# Fitting a nanobody loop to N-acetylglutamate synthase

This site on N-acetylglutamate synthase from an unclassified Kitasatospora poses a mixed chemical problem. Its strands and loops present aromatic and aliphatic side chains right beside charged ones, so a binder has to cover greasy surface without leaving polar groups stripped of water and unpaired. All structures and binding effects here are inferred by computation, not observed.

Target sequence: MNPRHLDYDGRRFHAPDGDRRTVAVYHQQDDLVWGEITGGAIRRGWTAGTRQPDGTLAMGYTFVLTTGEVVCGHTRNTPSLTPDGRIRLQETWHRYGPHPTTGTSTIEEITP

Starting nanobody: QVKLQESGGGLVQPGESLTLSCAVSVRGLIFEAMGWYRQAPGKQREMVASISSGGSTSYLDSVKGRFTVSRDNTKNTVKLQMNSLKPEDTAIYYCNAVLAVLSGEIDYWGQGTQVTVSS

This is the structural model for those sequences.
Amino acid sequence: MNPRHLDYDGRRFHAPDGDRRTVAVYHQQDDLVWGEITGGAIRRGWTAGTRQPDGTLAMGYTFVLTTGEVVCGHTRNTPSLTPDGRIRLQETWHRYGPHPTTGTSTIEEITP
Amino acid sequence: QVKLQESGGGLVQPGESLTLSCAVSVRGLIFEAMGWYRQAPGKQREMVASISSGGSTSYLDSVKGRFTVSRDNTKNTVKLQMNSLKPEDTAIYYCNAVLAVLSGEIDYWGQGTQVTVSS
Repeated sequence: MNPRHLDYDGRRFHAPDGDRRTVAVYHQQDDLVWGEITGGAIRRGWTAGTRQPDGTLAMGYTFVLTTGEVVCGHTRNTPSLTPDGRIRLQETWHRYGPHPTTGTSTIEEITP
Repeated sequence: QVKLQESGGGLVQPGESLTLSCAVSVRGLIFEAMGWYRQAPGKQREMVASISSGGSTSYLDSVKGRFTVSRDNTKNTVKLQMNSLKPEDTAIYYCNAVLAVLSGEIDYWGQGTQVTVSS
């Protein structure tokens, strides 16, 4: 399967090394990718962006936390495939607002 | 708003003990890590003790055997028992709590409490 042509529509993700109760559901139309995030410390979350010609995702996100705080940022997500064909996204992100910082992380498709 | 409030600081003589406590304003959250940092004048803030949600601990080498960190996940409190205090332990001590947000983390910090060990 070619990572540049991945279809994200209906795929569900969690952070294998983070809070696995948090689930992101992705959707796609052409190069437009968006999603909803809930669970764990996230009361409601959203992401939106585009799949780039090289297959990376350029995404903006907004999380409303159970603390009442609003967290936003952007991420560049680089896809790869696990041995069993699930999507793995390596994220390089930049967070704005009350908790500004940068970092890297990984989210991975949840087995159907 | 998440607020961390330290208590238990003060002025003591060498060899004495203090217990620092920190309360977090929110309930129902499990922080991935809680702990204590300190900063003396002219020095960088350094980690003193950390404890994970599962109870795993880590300590600054110079405090091992003298300091003990503990947490109560039900109350969202973290405590630092400081025994055999030395003048070099003099610093502002800050409570820290780390919240996992999907794959990222948010650090929350208290205002700090002064610990002074007289010479």

Numbering runs sequentially along each chain, with no antibody scheme. The nanobody meets the target mainly through its CDR3 loop, with its framework Val2 also resting on target Thr67. Each step mutates the nanobody, working from the best design so far.

## The CDR3 loop and its flanks

The first step pairs A100S with G104H. Binder Ala100 only grazes target Asp19 and Ala41, and Gly104 hardly reaches target Trp93. The pair is predicted to stabilize the complex, and both mutations are carried forward. Ser100 stays as peripheral as the alanine, but His104 now lies against target Tyr61 and Trp93. Putting a ring beside these aromatics is the likelier source of the gain, though this step alone cannot separate the mutations.

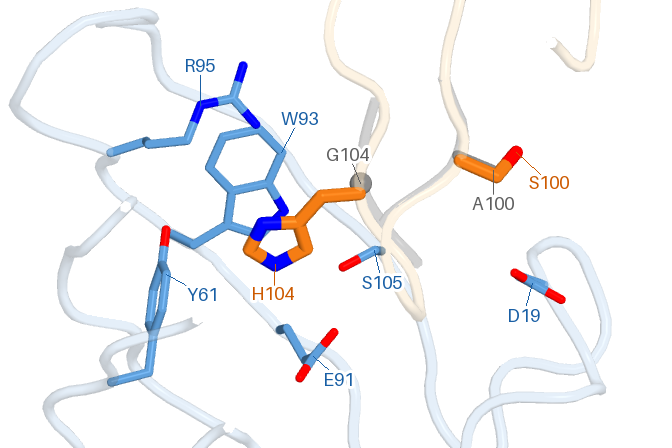
G104H and A100S near target Asp19, Tyr61, Trp93 and Arg95, with old side chains in gray, new ones in orange and target residues in blue. Each close-up shows one of several predicted models, with close polar atoms joined by dashes; a bond that most other predictions lack is treated as absent in the text.

Next come L99I and D107R. Binder Leu99 rests on target Ala41, while Asp107 just brushes target His99. This design comes out behind in the prediction and is dropped. Ile99 gives up Ala41 for a faint touch on target Leu65, and Arg107 remains marginal. Elsewhere the loop gains some packing but loses its hydrogen bonds to target Asp19, Glu91 and Ser105, suggesting that changes on the flanks can unsettle the middle of the loop.

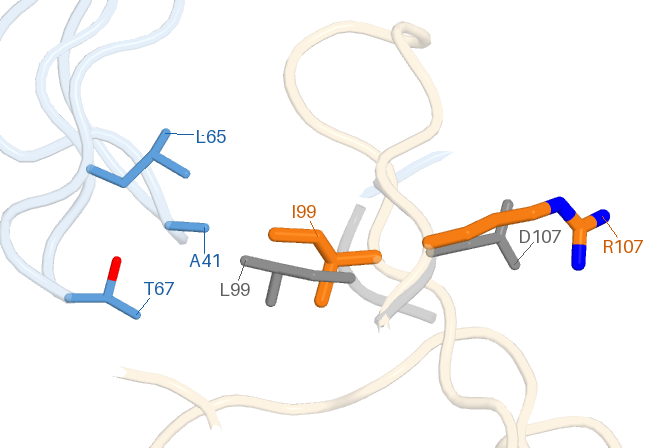
L99I and D107R, with target Ala41, Leu65 and Thr67.

## The loop tip, near target Thr22 and Ile107

L102Q and I106Q replace aliphatic side chains with amides. Binder Leu102 contacts target Thr22 and Ile107 and makes a backbone-to-backbone hydrogen bond with Asp19, while binder Ile106 leans on target His99. By the model, the variant is far less likely to bind, and it is discarded. It cannot be placed reliably on the target, so there are no new contacts to read. Lost hydrophobic packing at either position is a plausible cause.

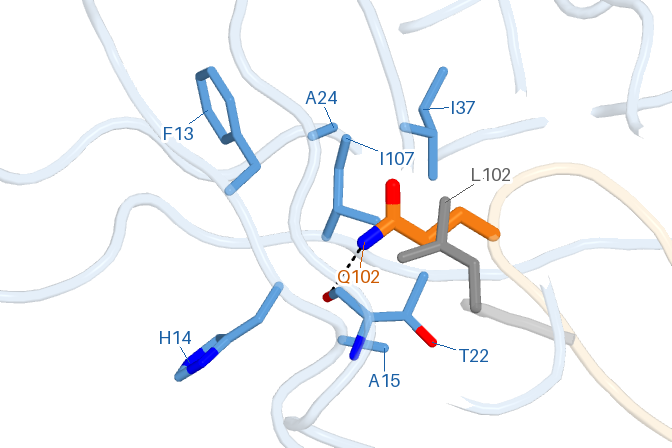
L102Q among target residues including Thr22, Ala24, Ile37 and Ile107.

L102Y changes only that leucine, the one against target Thr22 and Ile107. It is predicted to be beneficial and joins the best design so far. Tyr102 keeps the leucine's contacts, including the backbone bond, and also reaches target His14, Ala24, Ile37 and Phe63. Nearby, binder His104 takes over contact with Phe63 from binder Val101 and gains a hydrogen bond to target Arg95. The ring seems to fill a largely hydrophobic pocket that leucine only partly occupies.

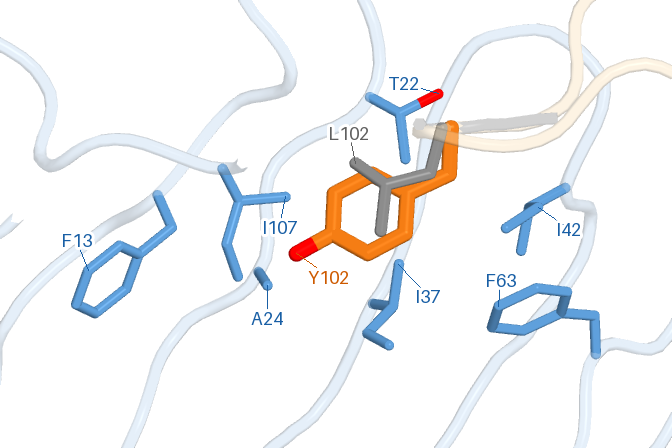
L102Y with target Thr22, Ala24, Ile37, Phe63 and Ile107.

Y102E and S103R put charges side by side. Binder Tyr102 occupies that pocket, and Ser103 hydrogen-bonds to target Glu91 and Ser105. The combination is predicted to be strongly deleterious and is not kept. No trustworthy bound arrangement emerges. Burying a carboxylate among nonpolar groups would probably be costly, though the arginine may contribute too.

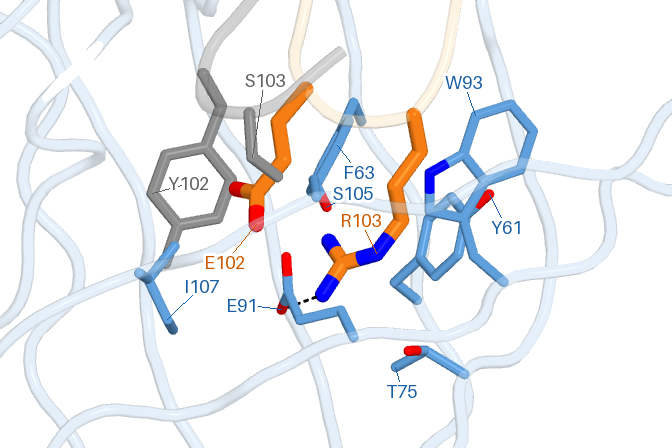
Y102E and S103R, with target Phe63, Glu91, Trp93, Ser105 and Ile107.

## The patch around target Tyr61, Trp93 and Arg95

Y102P comes with H104S. Along with the tyrosine in the pocket, this replaces the binder histidine that touches target Tyr61, Phe63 and Trp93 and bonds to Arg95. The design falls far behind in the prediction and is set aside. Pro102 contacts only target Thr22 and Ile42, and the backbone bond to Asp19 is gone. Ser104 merely skims its neighbours. The nanobody shifts, bringing its Leu29 onto target Ala41 and its Ser103 onto target Tyr61. Losing both aromatic rings probably matters, as may proline's lack of a backbone NH.

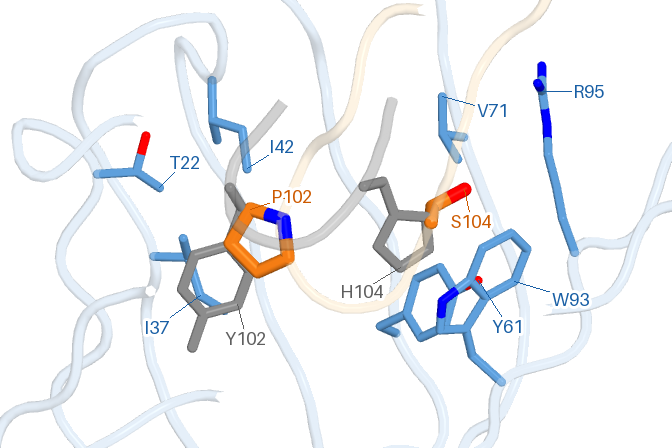
Y102P and H104S beside target Thr22, Ile42, Tyr61, Trp93 and Arg95.

The following step combines V101Y and H104L. Binder Val101 sits on target Ile42 and Leu65, while His104 spans the target's aromatic patch and Arg95. Together they are predicted to destabilize the complex greatly, so neither stays. Tyr101 adds target Phe63, Val71 and a hydrogen bond to Arg95, but Leu104 keeps only Trp93, and binder Tyr102 loses target His14. The cost could come from removing the histidine, from crowding by the new tyrosine, or both.

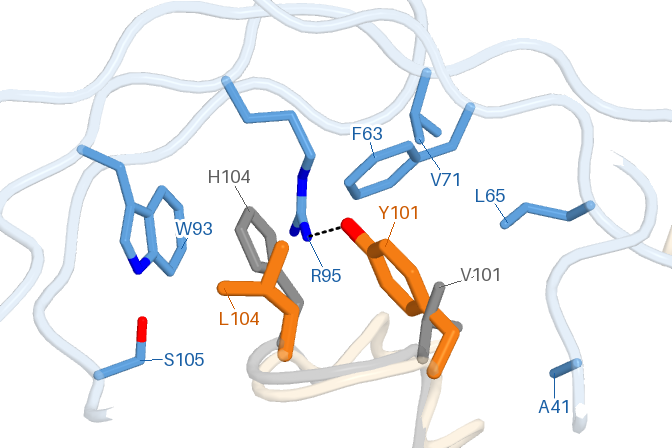
V101Y and H104L, with target Phe63, Leu65, Val71, Trp93 and Arg95.

Y102W and H104I exchange the binder's tyrosine in the pocket and its histidine on the aromatic patch for more hydrophobic residues. The model makes this variant much less likely to bind, and it is dropped. Trp102 retains the tyrosine's partners except target His14, whereas Ile104 holds only target Trp93. The contacts point more toward position 104, but tryptophan is not tested alone.

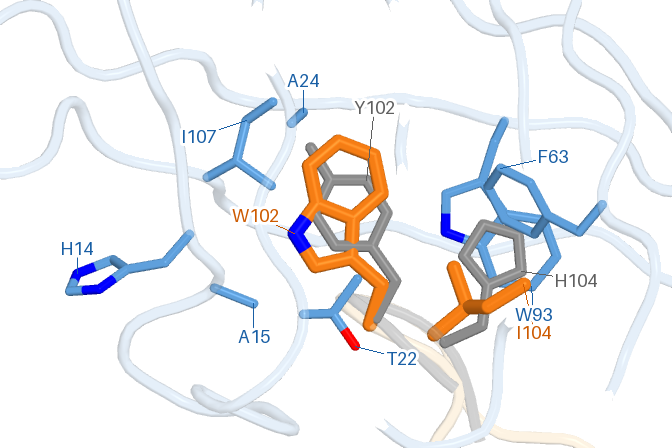
Y102W and H104I near target His14, Thr22, Phe63, Trp93 and Ile107.

H104G restores the starting glycine, removing the side chain that meets target Tyr61, Phe63, Trp93 and Arg95. The reversion is predicted to be deleterious, and histidine stays. Gly104 has no lasting contact, and binder Tyr102 slips off target Ala24. This isolates a contribution from the histidine, probably through both packing and hydrogen bonding.

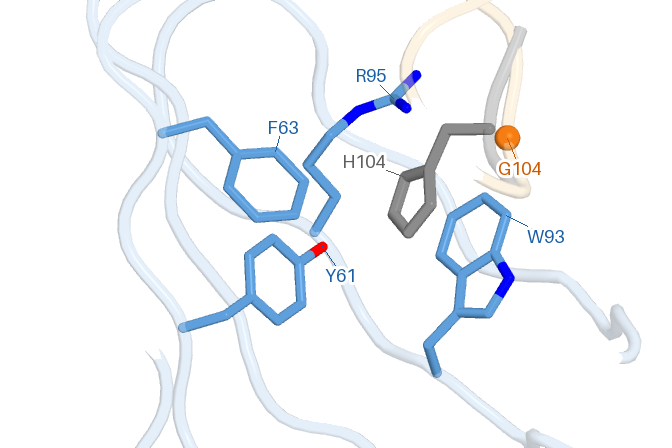
H104G with target Tyr61, Phe63, Trp93 and Arg95.

## The edges near target Glu69, Glu91 and His99

I106W and Y108H alter the end of CDR3. Both original residues lie against target His99, and binder Tyr108 also contacts and hydrogen-bonds to target Glu69. A large destabilization is predicted, and the pair is rejected. Trp106 moves onto target Val71 and Arg95, His108 finds no stable partner, and binder His104 loses its bond to Arg95. The missing tyrosine contacts and the intrusion of a bulky indole are both reasonable explanations.

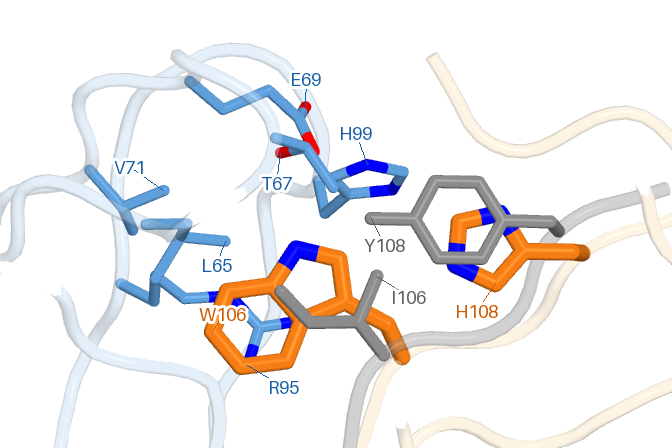
I106W and Y108H, with target Glu69, Val71, Arg95 and His99.

S103R returns, now with I106F. Binder Ser103 bonds to target Glu91 and Ser105, and binder Ile106 touches target His99. The result comes out behind in the prediction and is not carried forward. Yet Arg103 forms a salt bridge with target Glu91, and Phe106 spreads over target Leu65, Val71, Arg95 and His99. The serine's hydrogen bonds disappear, as does the backbone bond from binder Glu105 to target Arg95. Those losses may outweigh the added contact, though the cause remains uncertain.

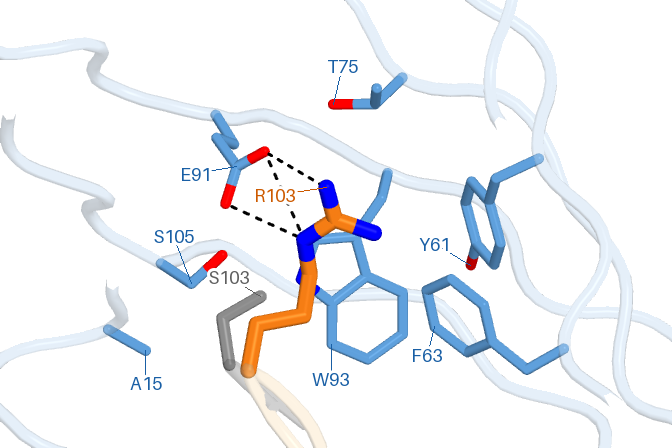
S103R beside target Tyr61, Glu91, Trp93 and Ser105.

## Around CDR3 and into CDR1

S100A reverts the binder serine that lightly brushes target Asp19 and Ala41. The change is predicted to be neutral, so Ser100 remains. Alanine makes the same faint contacts, which supports crediting the first step's gain to G104H.

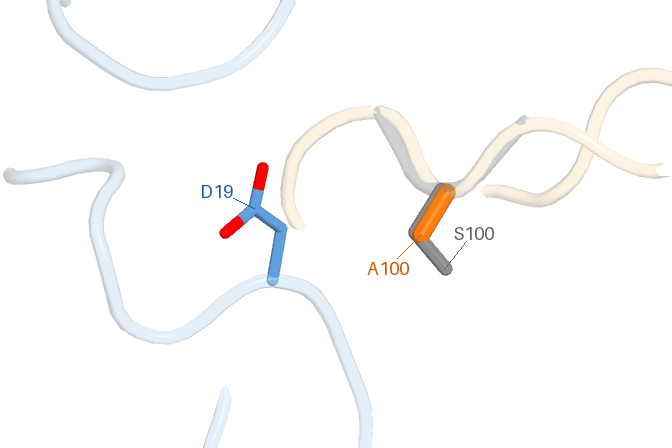
S100A next to target Asp19.

M34L changes a binder CDR1 residue with no persistent target contact. By the model, binding is about as likely as before, and methionine is retained. Leu34 also stays clear of the target, as expected for a conservative swap outside the interface.

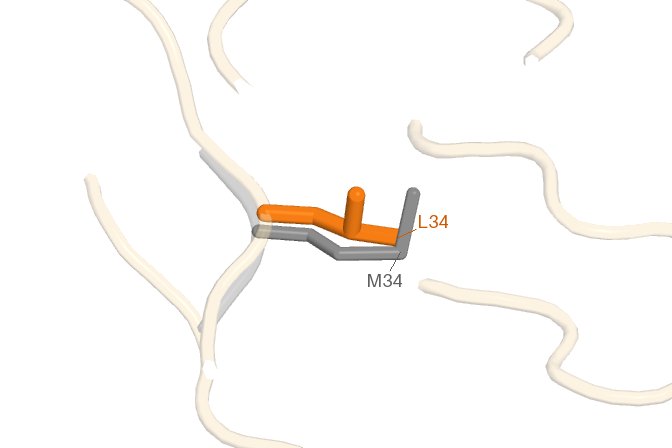
M34L, with no target residue near enough to draw.

E105W replaces a binder residue that holds target Arg95 through its backbone. It comes out level in the prediction and is not adopted. Trp105 preserves that bond and adds contact with target Trp93, while binder Tyr102 loses target His14 and binder Ser103 loses its bond to target Ser105. Gains and losses may cancel, or the backbone may simply matter more here than the side chain.

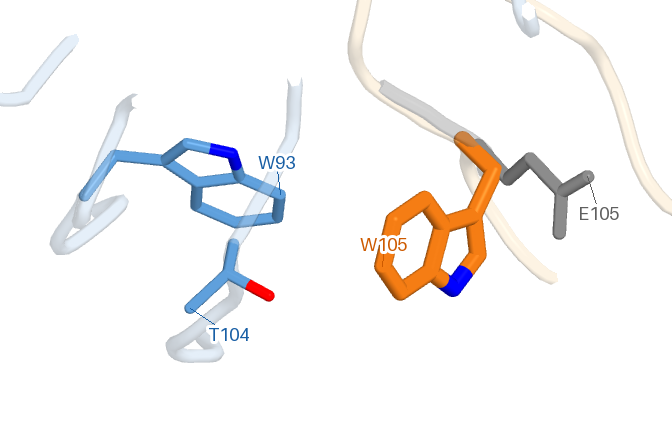
E105W with target Trp93 and Thr104.

## Either side of target Phe63

Y102S keeps a hydroxyl but removes the ring that contacts target His14, Thr22, Ala24, Ile37, Phe63 and Ile107. It is predicted to destabilize the complex, so tyrosine stays. Ser102 holds only target Thr22 and the backbone bond to Asp19, and binder His104 loses target Phe63 and Arg95. The ring thus appears both to fill the pocket and to help position the histidine.

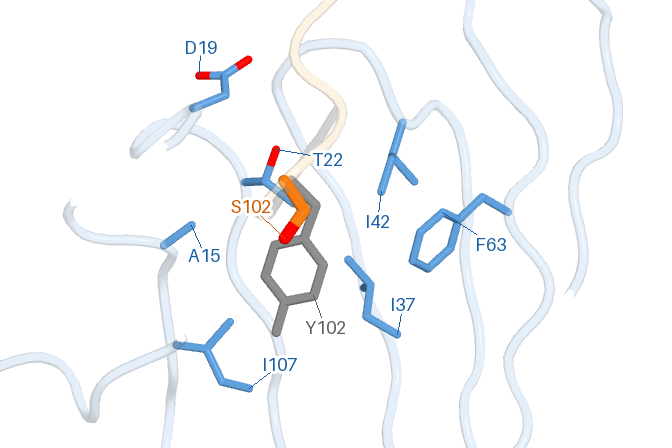
Y102S among target Asp19, Thr22, Ile37, Phe63 and Ile107.

H104E puts an acid in place of the histidine lying against target Tyr61, Phe63 and Trp93 and bonded to Arg95. The predicted effect is neutral, leaving the best design so far unchanged. Glu104 still contacts target Tyr61 and Trp93, hydrogen-bonds to Tyr61 and forms a salt bridge with Arg95, while binder Val101 picks up target Phe63. An aromatic ring seems dispensable here if the side chain offers both reach and polar pairing.

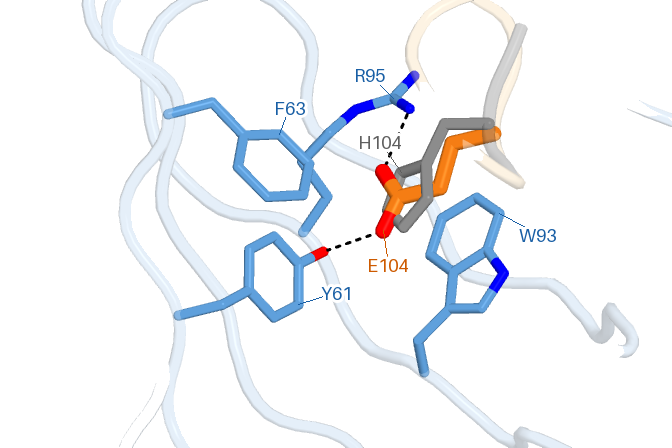
H104E with target Tyr61, Phe63, Trp93 and Arg95.

## The whole interface

The best design overall carries A100S, L102Y and G104H. By the model it is far more likely to bind than the starting nanobody, and its interface is predicted with confidence.

Final sequence: QVKLQESGGGLVQPGESLTLSCAVSVRGLIFEAMGWYRQAPGKQREMVASISSGGSTSYLDSVKGRFTVSRDNTKNTVKLQMNSLKPEDTAIYYCNAVLSVYSHEIDYWGQGTQVTVSS

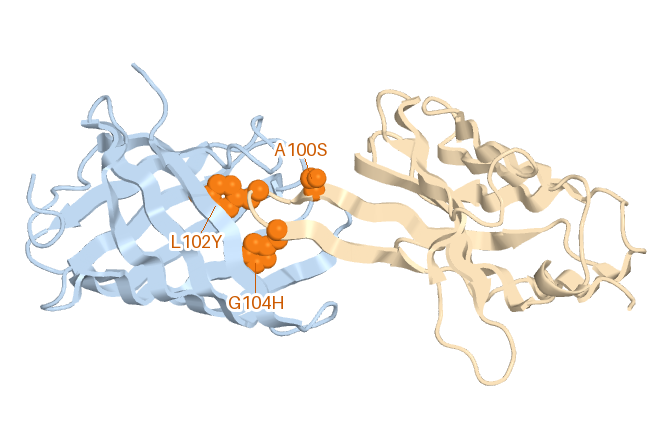
The final complex, with the target in pale blue, the binder in pale orange and the side chains that differ from the start as orange spheres.

The predictions favor an interface centred on binder positions 102 and 104. At 102, tyrosine does better than leucine or serine, apparently by filling the hydrophobic pocket while its backbone bonds to target Asp19. At 104, they favor histidine or glutamate, either of which can lie against target Tyr61 and Trp93 while pairing with Arg95.

Around these, the favored binder keeps aliphatic Leu99, Val101 and Ile106, a small hydrogen-bonding Ser103, the backbone bond from position 105, and Tyr108 against target Glu69. Binder positions 34, 100 and 105 tolerate the swaps tried.

The clearest things to avoid are very small side chains at 102 or 104. The predictions also disfavor glutamine, glutamate, proline or tryptophan at 102, purely aliphatic residues at 104, arginine at 103, and bulky aromatics at 101 or 106, though these appear only in paired mutations and cannot be blamed individually. Overall, they favor added packing that leaves the loop's hydrogen bonds intact.